# Designing a minibinder against PhnB protein

An aspartate in a run of acidic loop residues is the landmark of this site on the target, PhnB protein. Nearby lie methionines, a short helical stretch and a strand bearing leucine and histidine. The binder is a 77-residue helical miniprotein. All complexes here are modelled, and all outcomes are predicted rather than measured.

Target sequence: MAVNINTYLTFNGNCREAMTFYRDCLGGELHLQTIGESPMAQHMPEQIGNYILHGVLVKDGFQIMGTDLVDDEGLVRGNAVSMMLNCSTADEVRRYYEKLSIGGKATHPVVESFWGSLFGNLTDKFGNHWLLSYDRNDKE

Starting binder: NPLHILTEKDVAELRAEIQSLLDEGLAKAKTEEQRQDSFDRYGVMRVLLGHAKNGDFEAQKALYYMIEEKKEIIKNL

Predicted complex (target, then binder):
């Protein structure tokens, strides 16, 4: 297998909710392993045992991974990194944008260029940043 | 210790204590099982500290318990 890069997101105890939301928005197959289903379980209170050790949403073309294993500095969210969805159609951009922005912030609504390409960005309700794009010249 | 919102100083002190407990546990460990137990507990305590820093009082309580439990384990090595 060649080297690849994947998105790996950290959540503040709500990784199950977030990853389920992403599956509902984008589709794909979701796999979650709790801390309670791991060797760490014997050292952890039951409530923390429900936190997600590792989750993965698998879909053709991408994987989104997540965890509730925060660093001992806690979770700090910035604005420097965005996940970019390169959509196949203008309709996909509009649909995914609408779904992902529910409960979040539609920072820059979807805008169509004079040549028919679409771009928009948003911050979702979990604080993660997304850029959605469709380039008419590449896909149609 | 009463549960409270942790200051940056509180977090730094707890981080240092968790590290010290790992270091001492590794220094006193006599078996690979004891070494692995120290690493496992360290990992869990770090995660608990992160959640406690973000305001999770159940994680804060669990962290305090694990710290005291690890101190007892070390005493009995």
């Amino acid at each position: 297998m060649a080297v690849n890069i994947n998105t790996y997101l950290t959540f503040n105890g709500n990784c199950r909710e977030a990853m389920t939301f992403y599956r509902d928005c984008l589709g794909g197959e979701l796999h979650l392993q709790t801390i309670g289903e791991s060797p760490m379980a014997q050292h952890m209170p039951e409530q923390i045992g429900n936190y997600i050790l590792h989750g993965v949403l698998v879909k053709d073309g991408f994987q989104i991974m997540g965890t509730d294993l925060v660093d001992d500095e806690g979770l700090v969210r910035g604005n420097a990194v965005s996940m970019m969805l390169n959509c196949s159609t203008a309709d996909e951009v509009r649909r995914y944008y609408e779904k992902l922005s529910i409960g979040g912030k539609a920072t820059h609504p979807v805008v169509e260029s004079f040549w028919g390409s679409l771009f928009g960005n948003l911050t979702d309700k979990f604080g993660n940043h997304w850029l959605l794009s469709y380039d008419r010249n590449d896909k149609e | 210790n009463p549960l409270h919102i942790l200051t940056e100083k509180d977090v730094a002190e707890l981080r240092a204590e968790i590290q010290s407990l790992l270091d001492e546990g590794l220094a006193k460990a006599k078996t690979e099982e004891q070494r692995q137990d120290s690493f496992d507990r360290y990992g869990v305590m770090r995660v608990l500290l992160g959640h406690a820093k973000n305001g999770d009082f159940e994680a804060q309580k669990a962290l305090y318990y694990m710290i005291e439990e690890k101190k007892e384990i070390i005493k009995n090595l």

That aspartate, target Asp72, initially forms salt bridges with binder Arg15 and Arg46. Each design adds swaps to the best design so far and is compared with it.

## Design 1: M66L

Q: What does leucine do in place of binder Met66, in helix 3?

A: Predicted affinity is about unchanged. Either side chain only grazes target His43, and although binder Leu48 gains contact with target Met44, the swap is not kept.

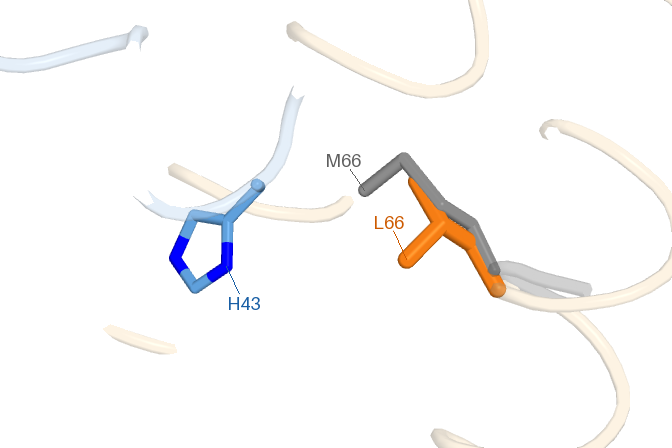
M66L beside target His43, with the old side chain gray, the new one orange and target residues blue. Dashes in these pictures mark polar contacts in a single prediction; the text goes by what most predictions agree on, which may be fewer bonds.

## Design 2: L48D

Q: How does aspartate fare in place of binder Leu48, in helix 2?

A: It ranks worse and is dropped. Leucine rests against target Ile48, whereas the variant cannot be placed reliably. A charge probably suits this hydrophobic spot poorly.

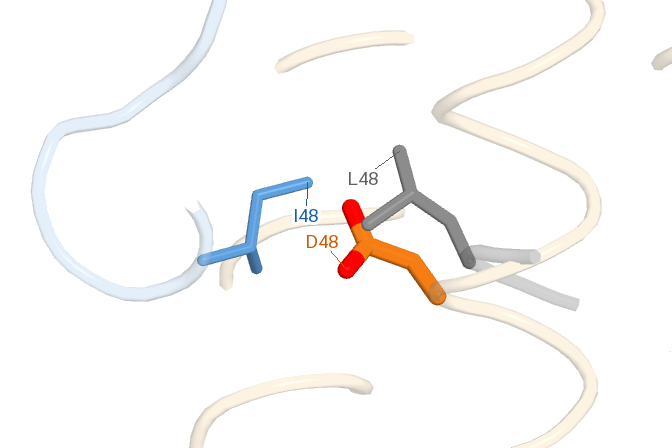
L48D near target Ile48.

## Design 3: V44W and G50T

Q: What follows from enlarging binder Val44 and Gly50, both in helix 2?

A: The pair is expected to reduce affinity and is discarded. Valine nestles against target Met40, His43 and Met44, while glycine skims the acidic loop. Tryptophan may be too bulky, but the variant's pose is uncertain and neither swap is tested alone.

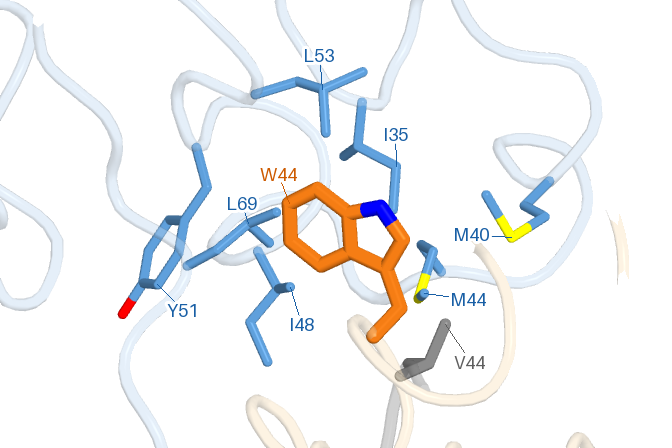
V44W among target residues including Ile35, Met40 and Met44.

## Design 4: G50I

Q: What if binder Gly50 alone becomes isoleucine?

A: Predicted affinity increases greatly, making this the best design so far. Glycine hardly reached the acidic loop, but isoleucine lies against target Asp71 and Asp72, and the binder shifts.

Binder Asp40 now meets target Leu53 and hydrogen-bonds to target His54, while binder Arg41 reaches target Met40. Binder Arg15 and His51 lose hydrogen bonds to the target backbone. The benefit may come from this repositioning as much as from isoleucine's own contacts.

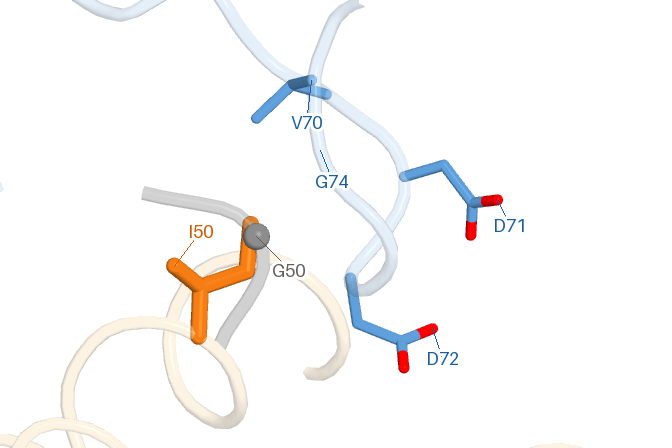
G50I beside target Val70, Asp71, Asp72 and Gly74.

## Design 5: R35K and H51F

Q: How do lysine at 35 and phenylalanine at 51 affect the binder's helix 2?

A: The design ranks about the same, and neither swap is kept. Position 35 has no lasting target contact either way. Binder His51 touches target Ile48 and hydrogen-bonds to target Tyr51. Phenylalanine packs against both and target Gln47, perhaps offsetting the lost bond.

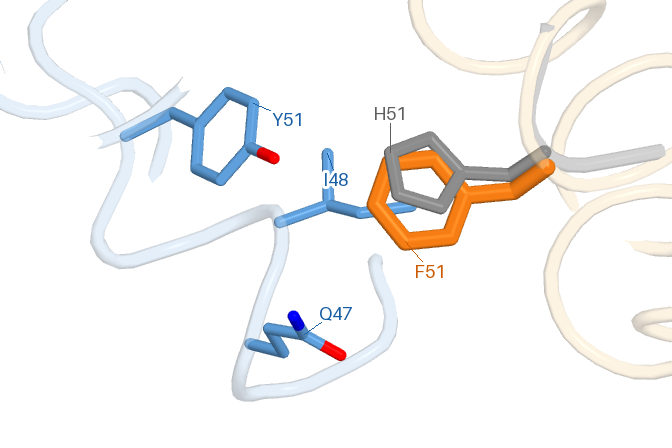
H51F with target Gln47, Ile48 and Tyr51.

## Design 6: E32P

Q: What happens when binder Glu32, in helix 2, becomes proline?

A: Predicted binding holds level, and glutamate stays. Neither residue steadily touches the target. Proline often disrupts helices, but may be tolerated this near the start of one.

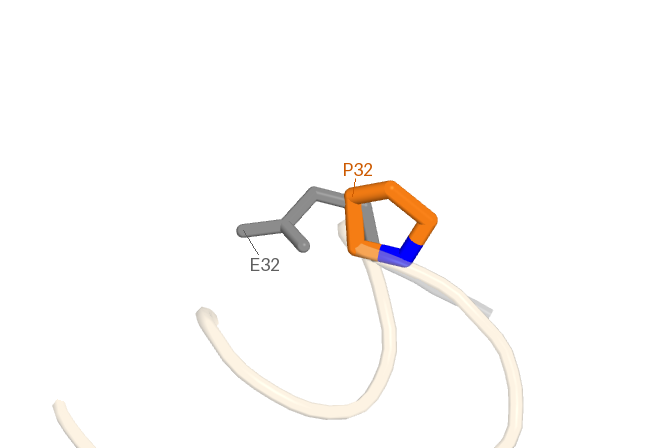
E32P, with no target residue close enough to draw.

## Design 7: D10E and M66L

Q: What comes of pairing glutamate at binder position 10, in helix 1, with leucine at 66?

A: The pair is expected to enhance affinity, and both swaps carry forward. Position 10 stays off the interface, leucine leans on target Met40 as methionine did, and binder Val44 loses contact with target Met44. These contacts do not explain the gain. M66L made little difference before the binder shifted, but neither swap is isolated in this pose.

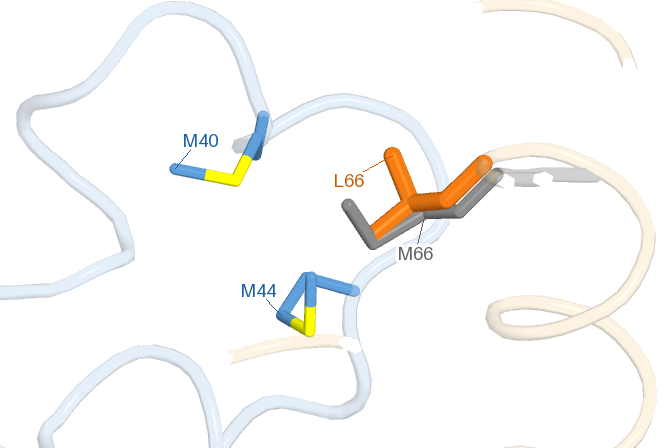
M66L near target Met40 and Met44.

## Design 8: I50G

Q: What if binder Ile50 returns to glycine?

A: The design ranks far worse, so isoleucine stays. Its packing against target Asp72 disappears and the binder shifts again, recovering some starting contacts while Asp40 loses target Leu53 and His54. This supports the idea that position 50 sets the pose.

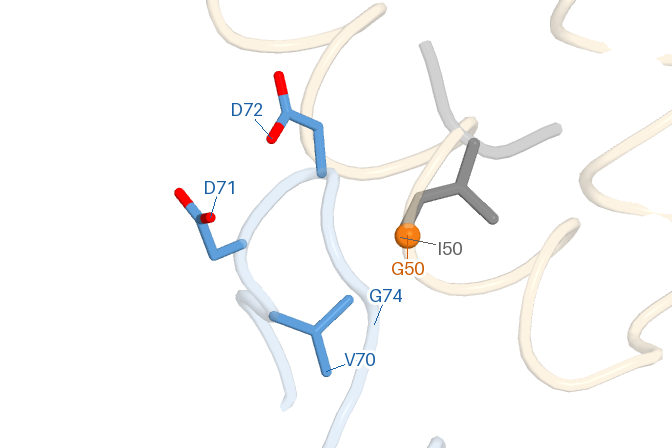
I50G beside target Val70, Asp71, Asp72 and Gly74.

## Design 9: D40L

Q: How does leucine compare with binder Asp40, in helix 2?

A: Predicted affinity decreases sharply, and the swap is dropped. Leucine keeps contact with target Leu53 and adds target Met40, but loses both packing and the hydrogen bond with target His54. That polar link seems to be worth more than added hydrophobic contact.

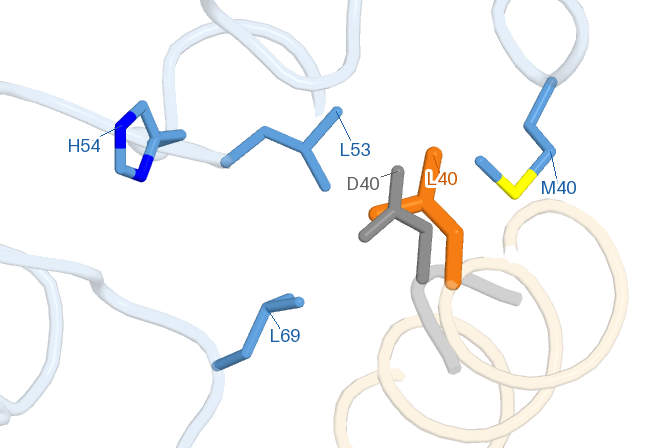
D40L with target Met40, Leu53, His54 and Leu69.

## Design 10: D40Y and A62S

Q: What about tyrosine at binder position 40, with serine replacing Ala62 in helix 3?

A: Together they are predicted to weaken binding greatly, and neither is kept. Tyrosine touches target Leu53 but loses target His54. Serine hydrogen-bonds to the backbone of target His43, which alanine only brushed, yet binder His51 and Tyr65 lose their bonds to target Tyr51 and Gln42, respectively. The result echoes D40L, though either swap could contribute.

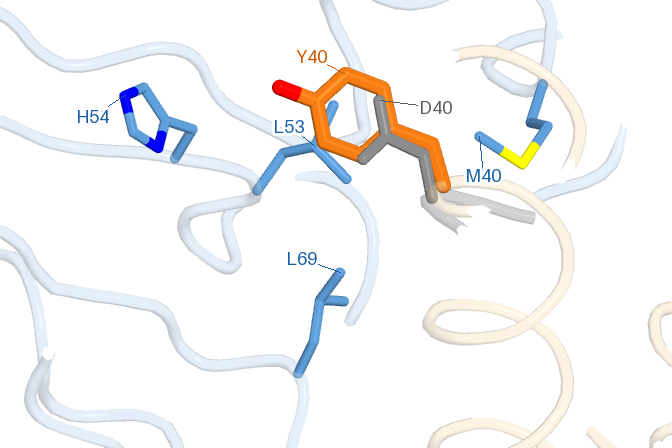
D40Y with target Met40, Leu53, His54 and Leu69.

## Design 11: L66F and E69G

Q: How does the binder respond to phenylalanine at 66 and glycine at 69, both in helix 3?

A: It ranks worse, and both swaps are set aside. Phenylalanine reaches target Met44 as well as Met40, glycine gives up a faint contact with target Pro39, and binder Tyr65 loses target Gln42. Either ring bulk or a glycine-loosened helix could be responsible.

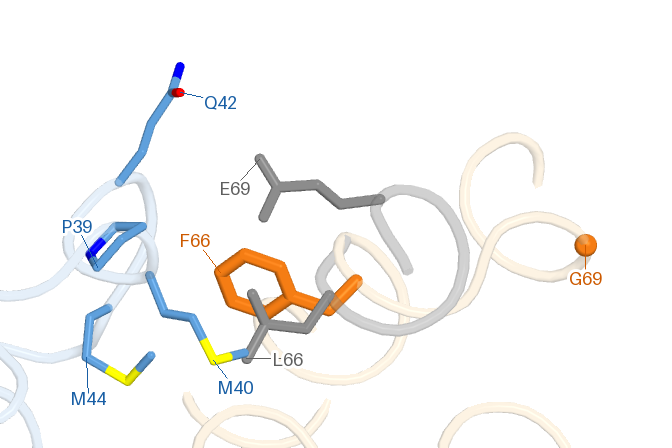
L66F and E69G near target Pro39, Met40, Gln42 and Met44.

## Design 12: R15N and A62Q

Q: What results when binder Arg15, in helix 1, becomes asparagine and Ala62 becomes glutamine?

A: Predicted affinity falls steeply, and the pair is discarded. Arginine formed a salt bridge with target Asp72, while alanine sat lightly by target His43, Met44 and Pro45. Lost charge or crowding is plausible, but no dependable pose is available to tell.

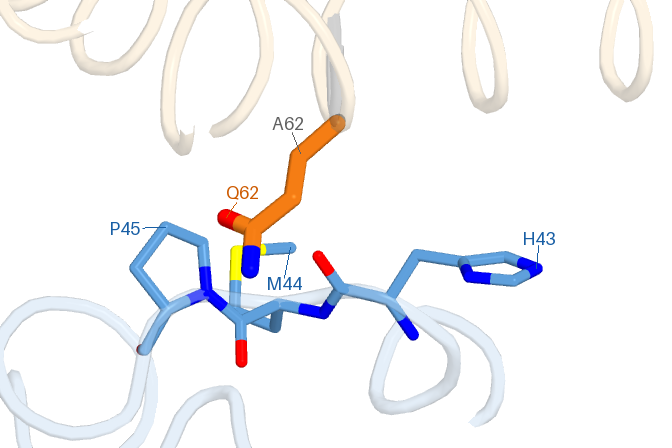
A62Q laid onto the earlier design's pose, near target His43, Met44 and Pro45.

## Design 13: G43M

Q: What does methionine do in place of binder Gly43, in helix 2?

A: It is expected to reduce affinity, so glycine stays. Methionine presses against target Leu69, which glycine scarcely touched. The added contact does not explain the decline, though space may be tight.

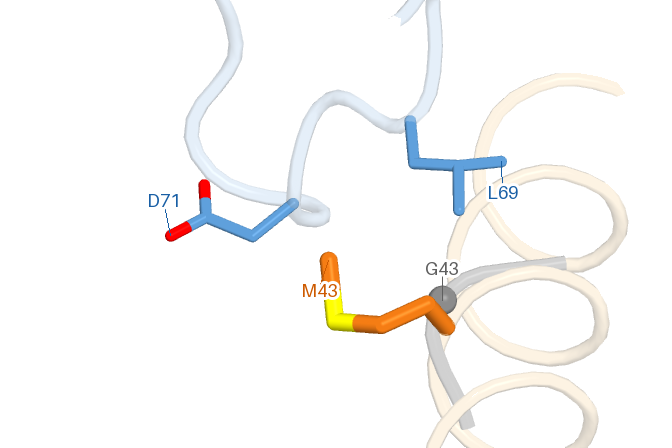
G43M beside target Leu69 and Asp71.

## Design 14: R46E and L66S

Q: What if binder Arg46, in helix 2, becomes glutamate while Leu66 becomes serine?

A: This design ranks far worse and is dropped. Salt bridges to target Asp71 and Asp72 vanish, and glutamate, despite a backbone hydrogen bond, puts like charge beside Asp72. Serine gives up packing against target Met40, and binder Tyr65 loses target Gln42. Repulsion is a likely factor, but the two effects cannot be separated.

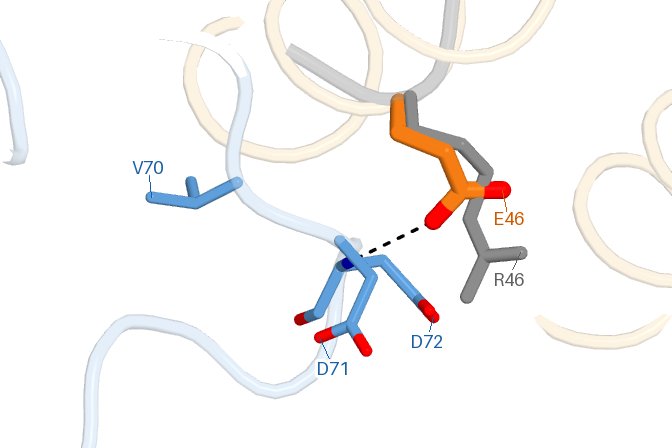
R46E facing target Val70, Asp71 and Asp72.

## Design 15: A62I and Y65F

Q: How do isoleucine at 62 and phenylalanine at 65 fare in the binder's helix 3?

A: A large loss of affinity is predicted, so neither stays. Isoleucine meets target Met44 and Pro45 more fully than alanine did, but binder Leu48 loses that methionine. Phenylalanine lacks tyrosine's hydroxyl, and both the hydrogen bond to target Gln42 and the packing against Gln42 and His43 disappear. Either swap may matter.

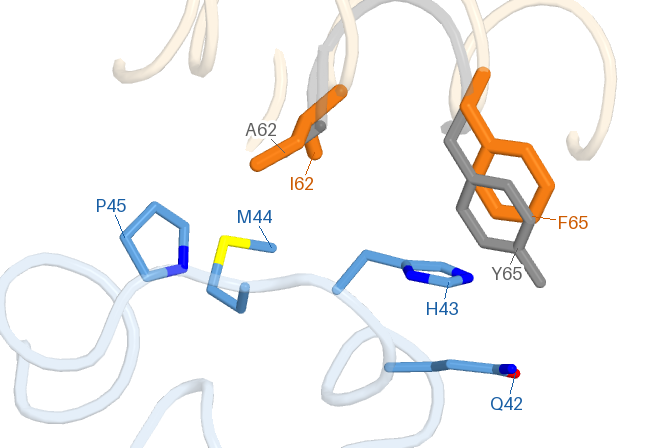
A62I and Y65F with target Gln42, His43, Met44 and Pro45.

## Design 16: Y42R

Q: What is the effect of arginine in place of binder Tyr42, in helix 2?

A: It is predicted to strengthen binding and carries forward. Neither residue steadily contacts the target, but other contacts rearrange. Binder Arg15 trades its salt bridge with target Asp72 for a backbone hydrogen bond, binder Arg46 settles against target Asp71, and binder Leu49 and Ile50 lose their packing against target Asp72. Added positive charge may complement the acidic loop from a distance.

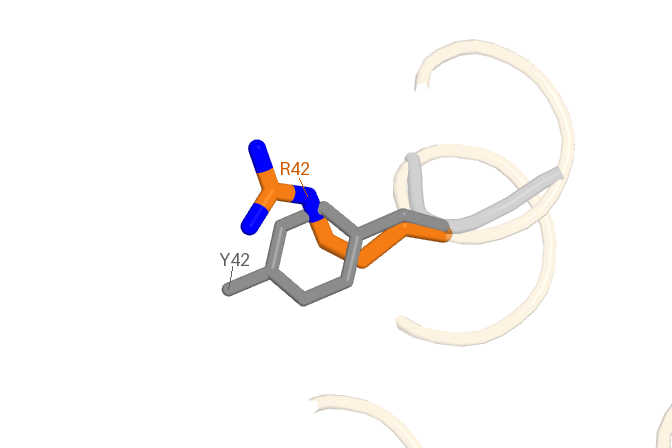
Y42R, with no target residue near enough to show.

## Design 17: L48F

Q: How does phenylalanine compare with binder Leu48?

A: It ranks far worse, so leucine stays. The ring keeps target Met44 and Ile48 and adds Pro45. Across the interface, binder Arg15 switches its salt bridge from target Glu73 to Asp72 and loses its backbone bond, while binder Arg46 stops packing against target Asp71. The larger side chain may disturb how the binder sits.

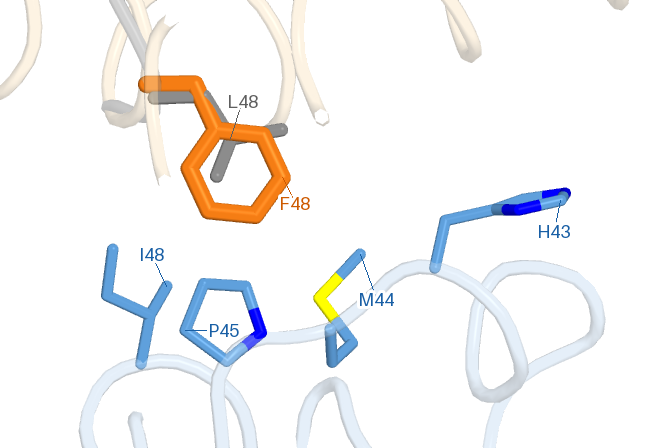
L48F among target His43, Met44, Pro45 and Ile48.

## What this target wants from a binder

The best design overall is design 16, which carries D10E, Y42R, G50I and M66L. It ranks far better than the start, and its interface is predicted with confidence.

Final binder: NPLHILTEKEVAELRAEIQSLLDEGLAKAKTEEQRQDSFDRRGVMRVLLIHAKNGDFEAQKALYYLIEEKKEIIKNL

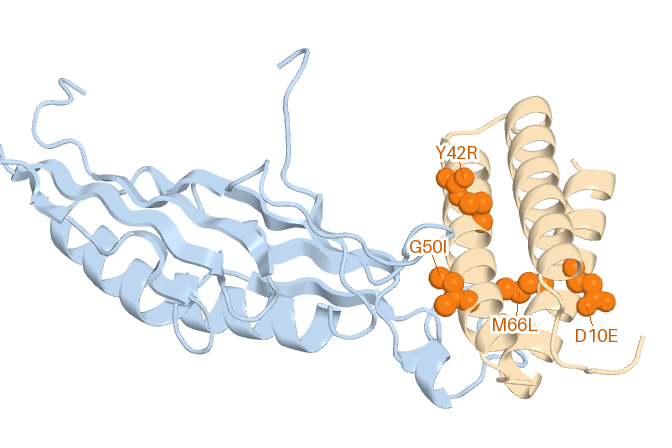
The final complex, with the target pale blue, the binder pale orange and side chains that differ from the start as orange spheres.

The predictions favor isoleucine over glycine at binder position 50, apparently for a pose that lets Asp40 hydrogen-bond to target His54. They also favor positive charge toward the acidic loop: binder Arg15 pairs with target Glu73, binder Arg46 with target Asp71 and Asp72, and binder Arg42 may help indirectly.

Medium-sized hydrophobic side chains at binder Val44, Val47, Leu48 and Leu66 cover target Met40, Met44, Ile48 and Leu69. Polar rings at binder His51 and Tyr65 hydrogen-bond to target Tyr51 and Gln42, although phenylalanine appears tolerated at binder position 51.

The predictions argue against aspartate or phenylalanine at binder position 48, leucine at 40 and methionine at 43. Less certainly, since the swaps came in pairs, they disfavor enlarging binder Val44 or Ala62, removing Tyr65's hydroxyl, and replacing Arg15 or Arg46.